Researcher: The target is a ricin B lectin domain-containing protein from Sordariales.

Target sequence: MAEPEQDYFLPDEWNGRVVYFFSESTGNVLDLHGGQSHNGNQVQGWSYLGSVAQQWRLQKVDSGPFGAWVLHNVGSGTVLDLNDGSPENCARIQGWKRYPGNGNQEWLIITKQYNDGSRCILQNRNSFTVADIAEGKRDNGNPVIGYQREAWNKNQLWRIKIA

Starting minibinder sequence: DKVEVRIAISVLMFNAESKEVYDDLKALENKYFGLKSGIVVNEEVLKEIKKELKEIADKNEEEFDEIFAKYSDEAAKVIKEIVNN

In silico complex, binder last:
């Protein structure tokens, strides 16, 4: 065992932290378009700017061993939301007003240690699909979508960095 | 409950080292939880899911031992109990 103990899920000490999510496949960050607060605002990949539109405050909303997290966009005050909780591939991921108890806005942050650092998937609690940077495109404004989990798909892997 | 079992499968799928284990776990997930499964997961079905999960683990004992050896948190304990029950 070369590594110290690792967690399957993001630990409690991350509660309240503000973070960036860097896409493993593109290097872009999880970004809410323009930091705007209207419901349905696109969540997308964008070059790292350090802007509040790219900053997400983590709120743990389930104290069980697996946890569940709401991701609050610092720029807008809205949260990461899977449209209609749809389990279909290419379902829209968006900013939406927070509704406590709404599983469409609750995410499992499942972690895995790699040789060069840890990675996570963002798995929606209602659909069990994951946040996926569509087609691995590097273009600013490329949508992040709900997609069924695929093995070794870097478009579905994220690195968490404290802001 | 069924949410815990589904989450356990997701964690194991993410931690799978071989495509064969991943594919077996994915097939299990699709069978009982997939969009078109049509199966209502009650307590009796949940027992069948756990049985099939244990069969995958028993067939791939070395890989599952490695997965469980990496983690010692409360979630790991719950997942190990689900697999072995």
């Amino acid at each position: 065992m070369a590594e110290p103990e690792q967690d399957y899920f993001l630990p409690d000490e991350w509660n309240g932290r503000v973070v960036y999510f860097f896409s493993e496949s593109t290097g872009n960050v999880l970004d809410l378009h323009g930091g705007q607060s209207h419901n349905g605002n696109q969540v997308q990949g964008w070059s790292y700017l350090g802007s509040v539109a790219q900053q997400w405050r983590l709120q743990k909303v389930d104290s069980g061993p697996f946890g569940a997290w709401v991701l609050h966009n610092v720029g807008s005050g809205t949260v990461l939301d899977l449209n209609d909780g749809s389990p279909e591939n290419c379902a829209r991921i968006q900013g939406w007003k927070r509704y406590p108890g709404n599983g469409n806005q609750e995410w499992l942050i499942i972690t895995k240690q790699y040789n060069d650092g840890s990675r996570c998937i963002l798995q929606n609690r209602n659909s069990f699909t994951v946040a996926d940077i569509a087609e691995g495109k590097r273009d600013n404004g490329n949508p992040v979508i709900g997609y069924q989990r695929e093995a070794w798909n870097k478009n579905q892997l994220w690195r968490i960095k404290i802001a | 409950d069924k949410v815990e079992v589904r989450i356990a499968i997701s964690v194991l799928m993410f931690n799978a080292e071989s495509k064969e284990v991943y594919d077996d776990l994915k097939a299990l997930e699709n069978k009982y939880f997939g969009l078109k499964s049509g199966i209502v997961v009650n307590e009796e079905v949940l027992k069948e899911i756990k049985k099939e999960l244990k069969e995958i683990a028993d067939k791939n004992e070395e890989e599952f031992d490695e997965i469980f050896a990496k983690y010692s948190d409360e979630a790991a304990k719950v997942i190990k109990e689900i697999v072995n029950n």

Modeller: Every structure and effect on binding here comes from computation, not experiment.

Researcher: True or false: A76W would boost the binder's affinity for the target.

Modeller: False; predicted affinity falls sharply. Alanine in the binder's fifth helix rests against target Y8. Tryptophan reaches no new partner, and binder E17 loses its salt bridge to target K112. The site probably lacks room for a large ring. The starting design remains the template, the best so far, on which each trial builds.

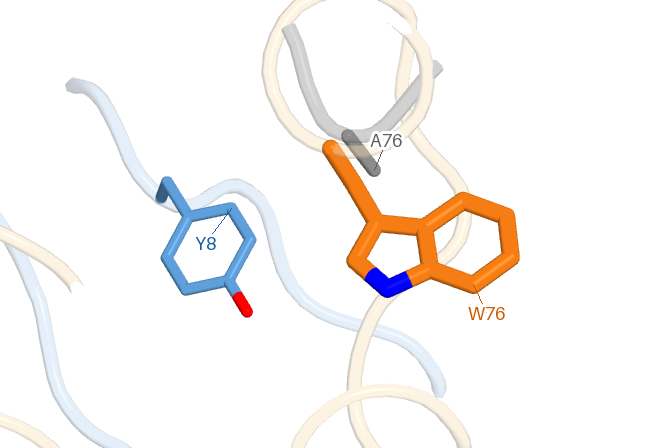
A76W beside target Y8, with the old side chain gray, the new one orange and target residues blue. Here and below, any dashes link polar atoms that lie close in one sampled model; some don't hold up in repeat predictions, and the text doesn't count them.

Researcher: Suppose I7A is introduced. What happens to binding?

Modeller: Predicted binding stays about level, so the template keeps I7. In the first helix, isoleucine touches target F9, F66, L108 and F128, while alanine reaches only F66 and F128. New contacts elsewhere, including binder V3 against target F128, may compensate.

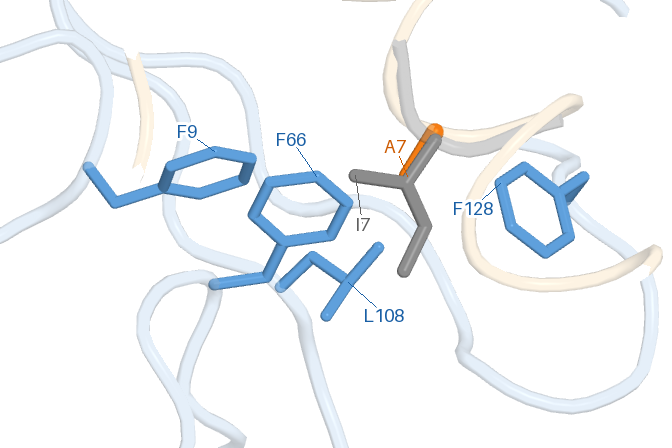
I7A with target F9, F66, L108 and F128.

Researcher: Which direction does affinity move with E4D?

Modeller: Essentially nowhere, in the prediction, and E4 stays. Both acidic side chains lie against target F66 from the first helix, so that contact seems to tolerate shortening. Binder E17 again loses its salt bridge, suggesting that this loss alone costs little.

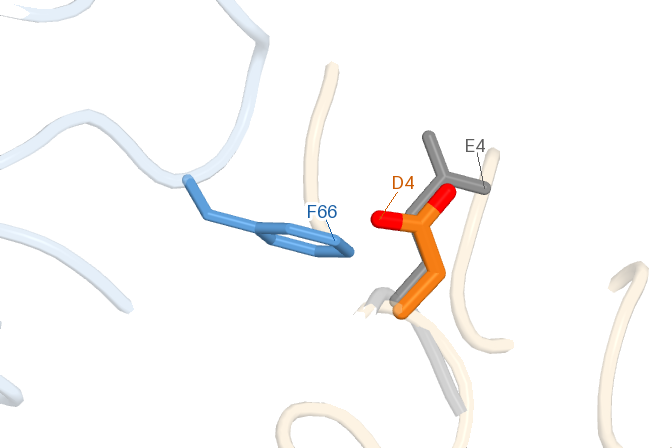
E4D beside target F66.

Researcher: Does the R6K variant lose affinity?

Modeller: Yes, it is predicted to, so R6 stays. Either residue leans from the first helix onto target F128. The charge is unchanged, so arginine's flat guanidinium group may suit the aromatic ring better than lysine's amine does.

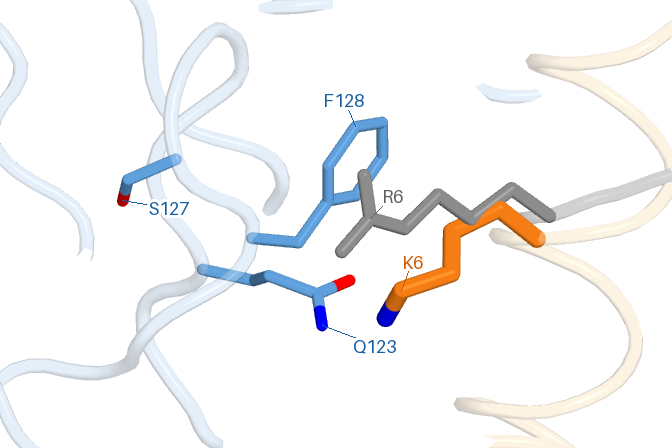
R6K with target Q123, S127 and F128.

Researcher: Does K19L/Y71V/A75L enhance binding?

Modeller: No, it reduces predicted binding and is set aside. Binder position 19, in the second helix, still touches target W152. In a binder loop, valine keeps only target Y8 of tyrosine's partners Q6, D7 and Y8. Binder L75, in the fifth helix, trades target P65 for Y8. Lost loop coverage or crowding could be responsible, but no replacement is isolated.

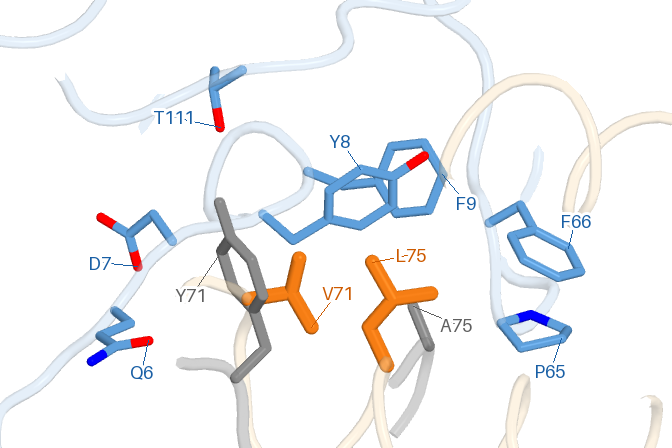
A75L and Y71V with target Q6, D7, Y8, F9, P65 and F66.

Researcher: True or false: F14R/N15L/K70I would raise affinity.

Modeller: False; modelled affinity drops steeply, and the template stands. Binder F14, in the first helix, nestles among target I110, T111, K112, C120, I121, R149 and L157. Arginine hydrogen-bonds to the backbone of target R119, but gives up much of that packing and brings positive charge near target R149. Binder L15 still meets target Y8, and loop position 70 stays peripheral. Charge in a largely nonpolar pocket is a plausible cause, though the replacements come together.

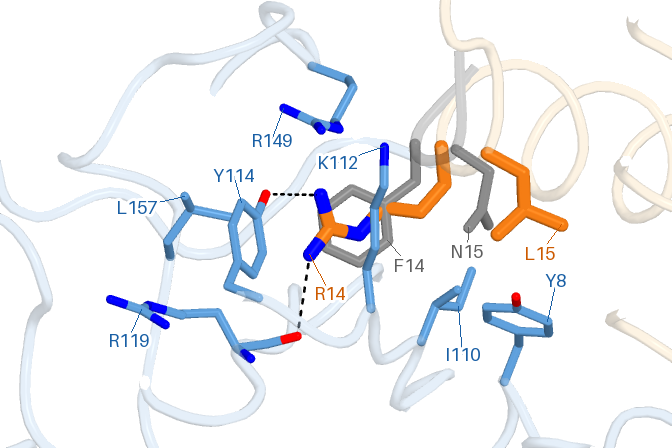
F14R and N15L with target Y8, I110, K112, R119, R149 and L157.

Researcher: What happens to binding if D73G goes in?

Modeller: Predicted binding increases, and this becomes the template. The binder's loop aspartate hydrogen-bonds to the backbone of target Y8 but sits against target D7, another negative charge. Glycine only grazes D7, while the backbones of binder E74 and A75 now hydrogen-bond to it. Removing the repulsion probably lets the start of the fifth helix settle there.

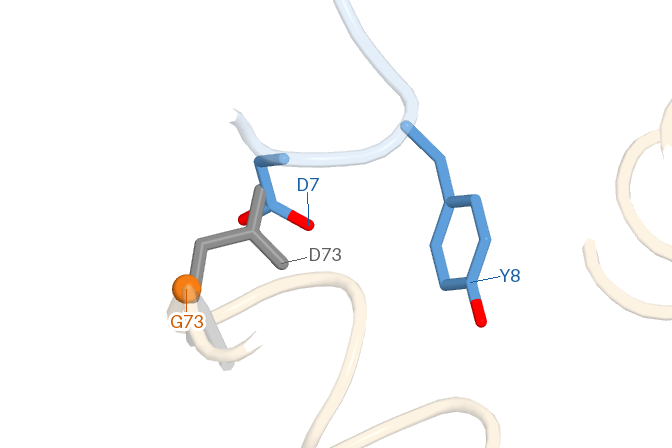
D73G beside target D7 and Y8.

Researcher: Which way does affinity move with R6S?

Modeller: Downward, as computed, so R6 is retained. Serine still touches target F128, but neighbouring binder I7 no longer does. Together with the lysine result, this suggests that arginine's reach and flat end both help here.

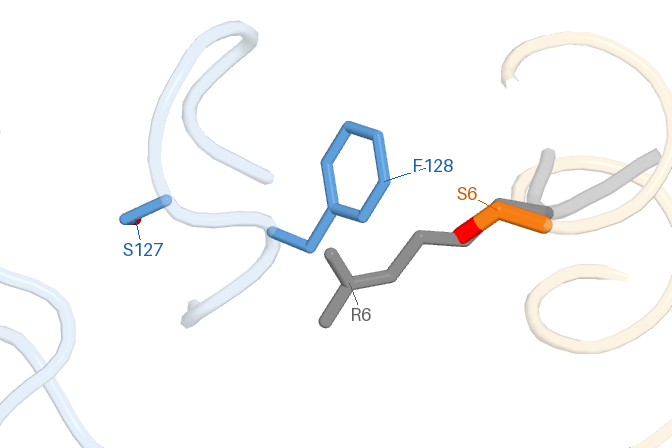
R6S beside target S127 and F128.

Researcher: Does E17D/A69Y/Y71H lose affinity?

Modeller: No, it gains predicted affinity, and all three loop replacements enter the template. Binder E17, by now only skimming target W152, gives way to an aspartate that forms a salt bridge with target K112. Binder position 69 has no lasting target contact either way. Histidine keeps tyrosine's packing against target D7 and Y8 but loses Q6 and Q113, while binder S72 gains a backbone hydrogen bond with target D7. This trial alone cannot divide the credit.

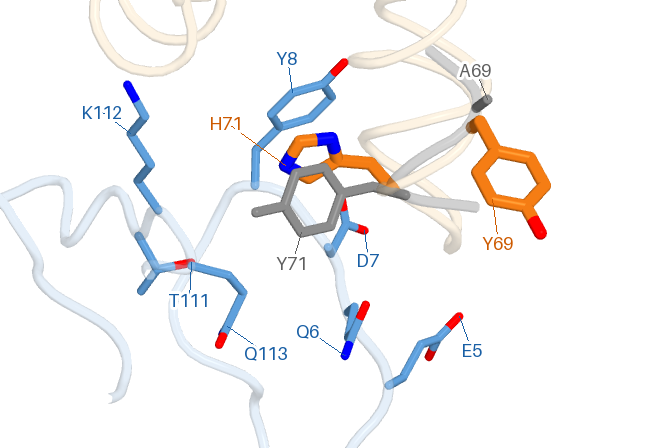
Y71H and A69Y with target Q6, D7, Y8, K112 and Q113.

Researcher: Does the reversal H71Y enhance binding?

Modeller: No, it reduces modelled binding, so H71 stays, favored in its own right in this template. Tyrosine adds contact with target Q6, but binder S72 loses its backbone hydrogen bonds with target Q6 and D7. The smaller histidine may let the two backbones pair more closely.

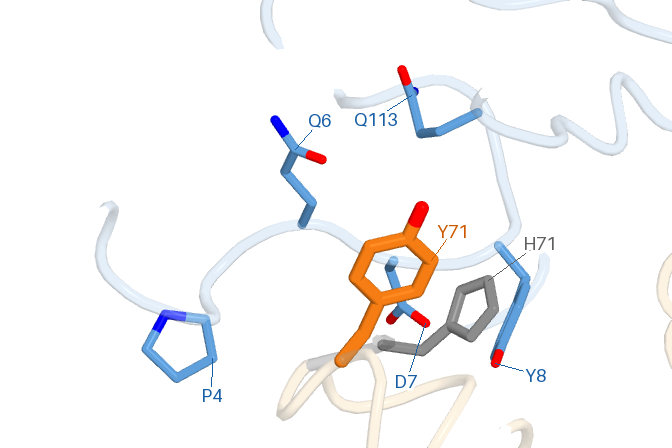
H71Y with target Q6, D7 and Y8.

Researcher: True or false: K26R/F68L/S72L would boost affinity.

Modeller: False; predicted affinity goes down, and none is kept. In the second helix, arginine turns lysine's faint contact with target R149 into a hydrogen bond to its backbone, and also meets target Q148. Binder position 68, in the fourth helix, hardly reaches target Y8 either way. Binder L72 lies against target E5 but loses the backbone bond with D7. Weaker loop pairing may outweigh the gains, though the effects are not separated.

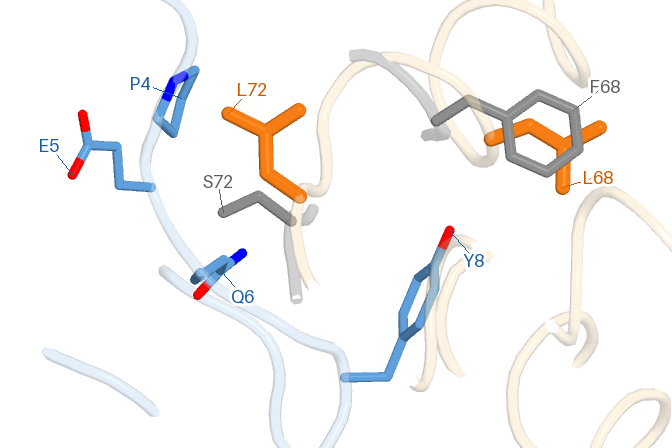
S72L and F68L with target P4, E5, Q6 and Y8.

Researcher: Suppose I7T is introduced. How does binding respond?

Modeller: It is expected to stay put, and the template keeps I7. Threonine holds on to target F9 and F66 while losing P65, L108 and F128. As with alanine, a smaller residue is tolerated, so isoleucine's many contacts seem to overstate its importance.

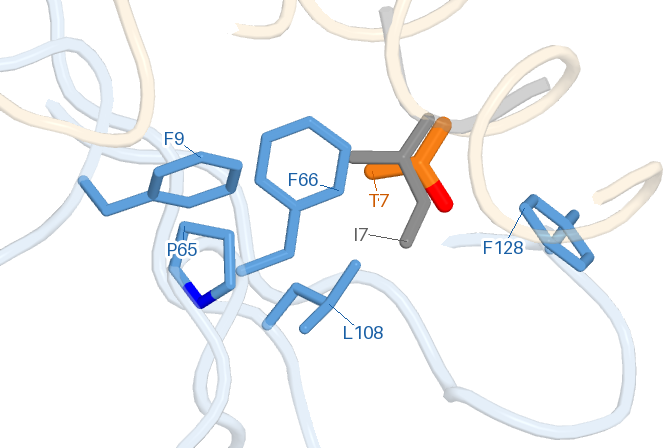
I7T with target F9, P65, F66, L108 and F128.

Researcher: Which direction does affinity take with V3R/S72G/A75S?

Modeller: Downward, by prediction, leaving the template unchanged. In the first helix, arginine exchanges valine's contact with target P65 for a hydrogen bond to the backbone of target R125, near that residue's positive charge. Binder G72 loses the backbone pairing with target D7. Binder S75 hydrogen-bonds to D7, but the binder's backbone bonds to it from positions 75 and 76 disappear. Repulsion or a looser loop could each contribute.

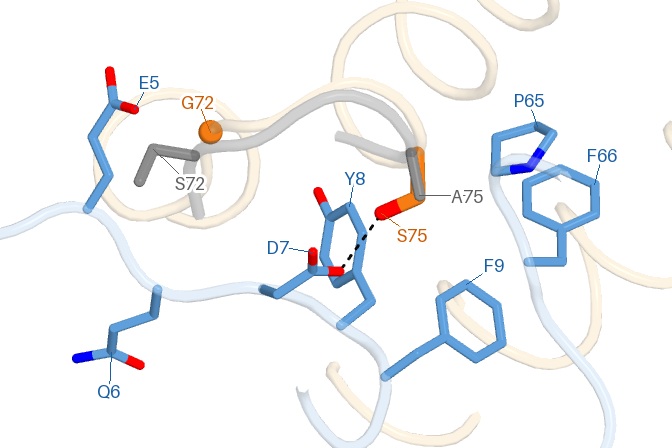
A75S and S72G with target Q6, D7, F9, P65 and F66.

Researcher: Does the N15Q variant lose affinity?

Modeller: No, computed affinity rises, and Q15 joins the template. At the end of the first helix, asparagine touches only target Y8. Glutamine keeps that contact, adds target K112 and hydrogen-bonds to the backbone of target T111. Its extra methylene apparently lets it bridge the target's loop and strand.

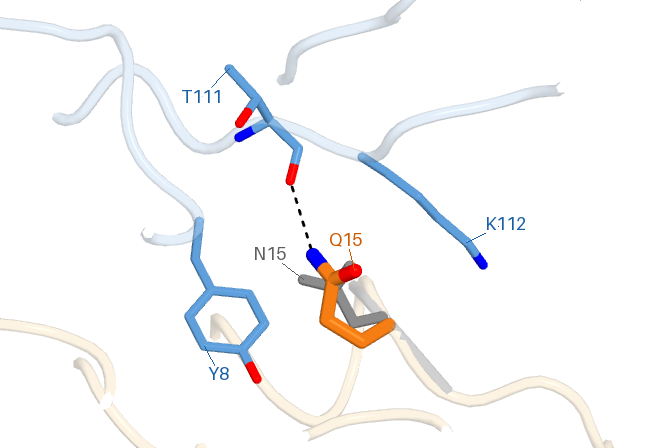
N15Q with target Y8, T111 and K112.

Researcher: Does K26I enhance binding?

Modeller: No, predicted binding is essentially unaltered, and K26 stays. In this template lysine hydrogen-bonds to the backbone of target R149, which isoleucine merely brushes. That bond appears to contribute little.

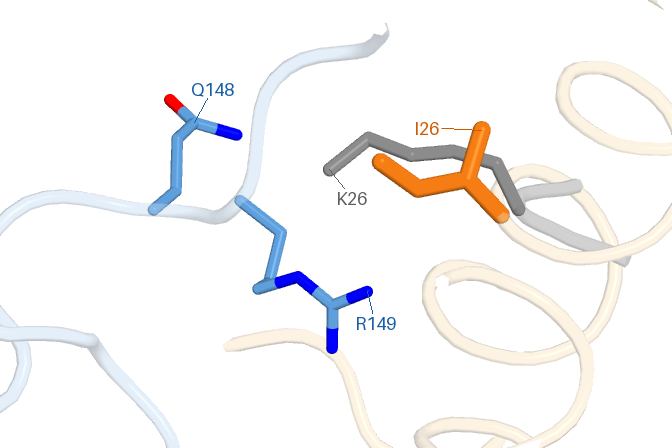
K26I beside target Q148 and R149.

Researcher: True or false: Q15W would increase affinity.

Modeller: False; predicted affinity falls greatly, so Q15 remains. Tryptophan preserves the hydrogen bond to target T111 but loses the packing against target Y8 and K112, and binder I67 also loses its hold on Y8. The bond alone seems insufficient, and the bulky ring probably disturbs the surrounding fit.

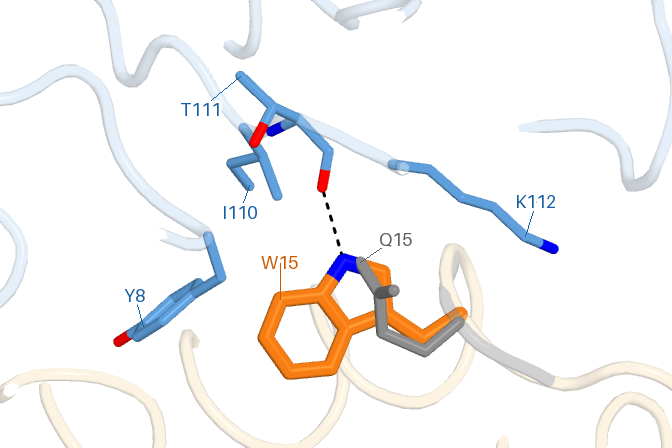
Q15W with target Y8, I110, T111 and K112.

Researcher: What happens to binding with M13W/F14W/K70Q?

Modeller: Modelled binding decreases, and the template is kept. In the first helix, W13 reaches target R149, where methionine has no stable contact. Binder W14 retains phenylalanine's partners and adds target R119, R149 and a hydrogen bond to Y114, while binder position 70 stays marginal. However, binder A16, Y22 and I67 lose hydrogen bonds to target K112, R149 and Y8, respectively. The added bulk may displace them, though no single replacement can be blamed.

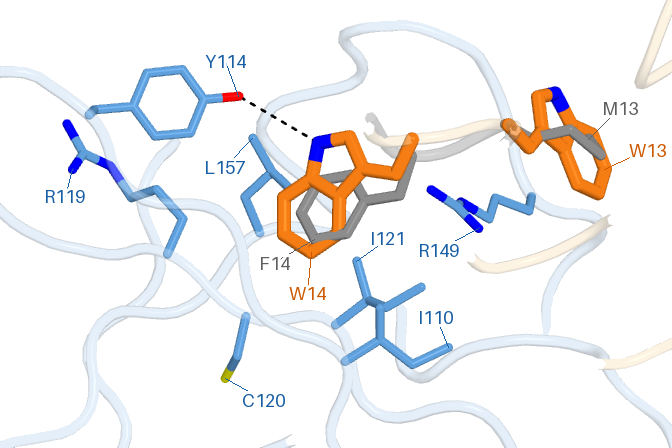
F14W and M13W with target I110, Y114, R119, I121, R149 and L157.

Researcher: Which design ranks best overall?

Modeller: The one carrying N15Q/E17D/A69Y/Y71H/D73G. It is predicted to bind far better than the start, with a confidently modelled interface.

Its sequence is: DKVEVRIAISVLMFQADSKEVYDDLKALENKYFGLKSGIVVNEEVLKEIKKELKEIADKNEEEFDEIFYKHSGEAAKVIKEIVNN

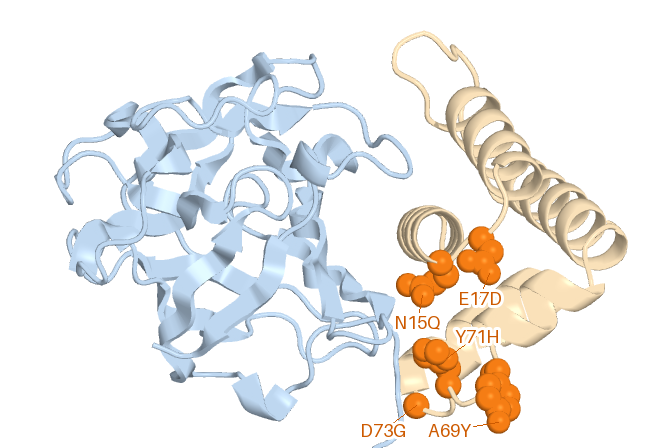
The whole final complex, with the target pale blue, the binder pale orange and the side chains that differ from the start as orange spheres.

Researcher: What does this target want from a binder?

Modeller: The predictions favor a close fit along the target loop from E5 to F9. On the binder, that means histidine over tyrosine at 71, glycine over aspartate at 73, and a small residue at 76, with the backbone of 74 to 76 hydrogen-bonding to target D7. Binder S72 and A75 also look worth keeping, although they change only in combinations.

Against the target's strands, the favored binder residues are arginine at 6 for target F128, glutamine at 15 to span target Y8, T111 and K112, and probably phenylalanine at 14 for the pocket around target I110 and I121. Binder positions 4, 7 and 26 tolerate the single replacements tried. The separate value of binder D17 and Y69 is unknown, and neither has a steady target contact in the final model.

The predictions argue against tryptophan at binder positions 15 and 76, negative charge beside target D7 and, less certainly, positive charge near target R125 or R149. They tend to favor preserving the backbone hydrogen bonds over adding contacts with bulkier side chains.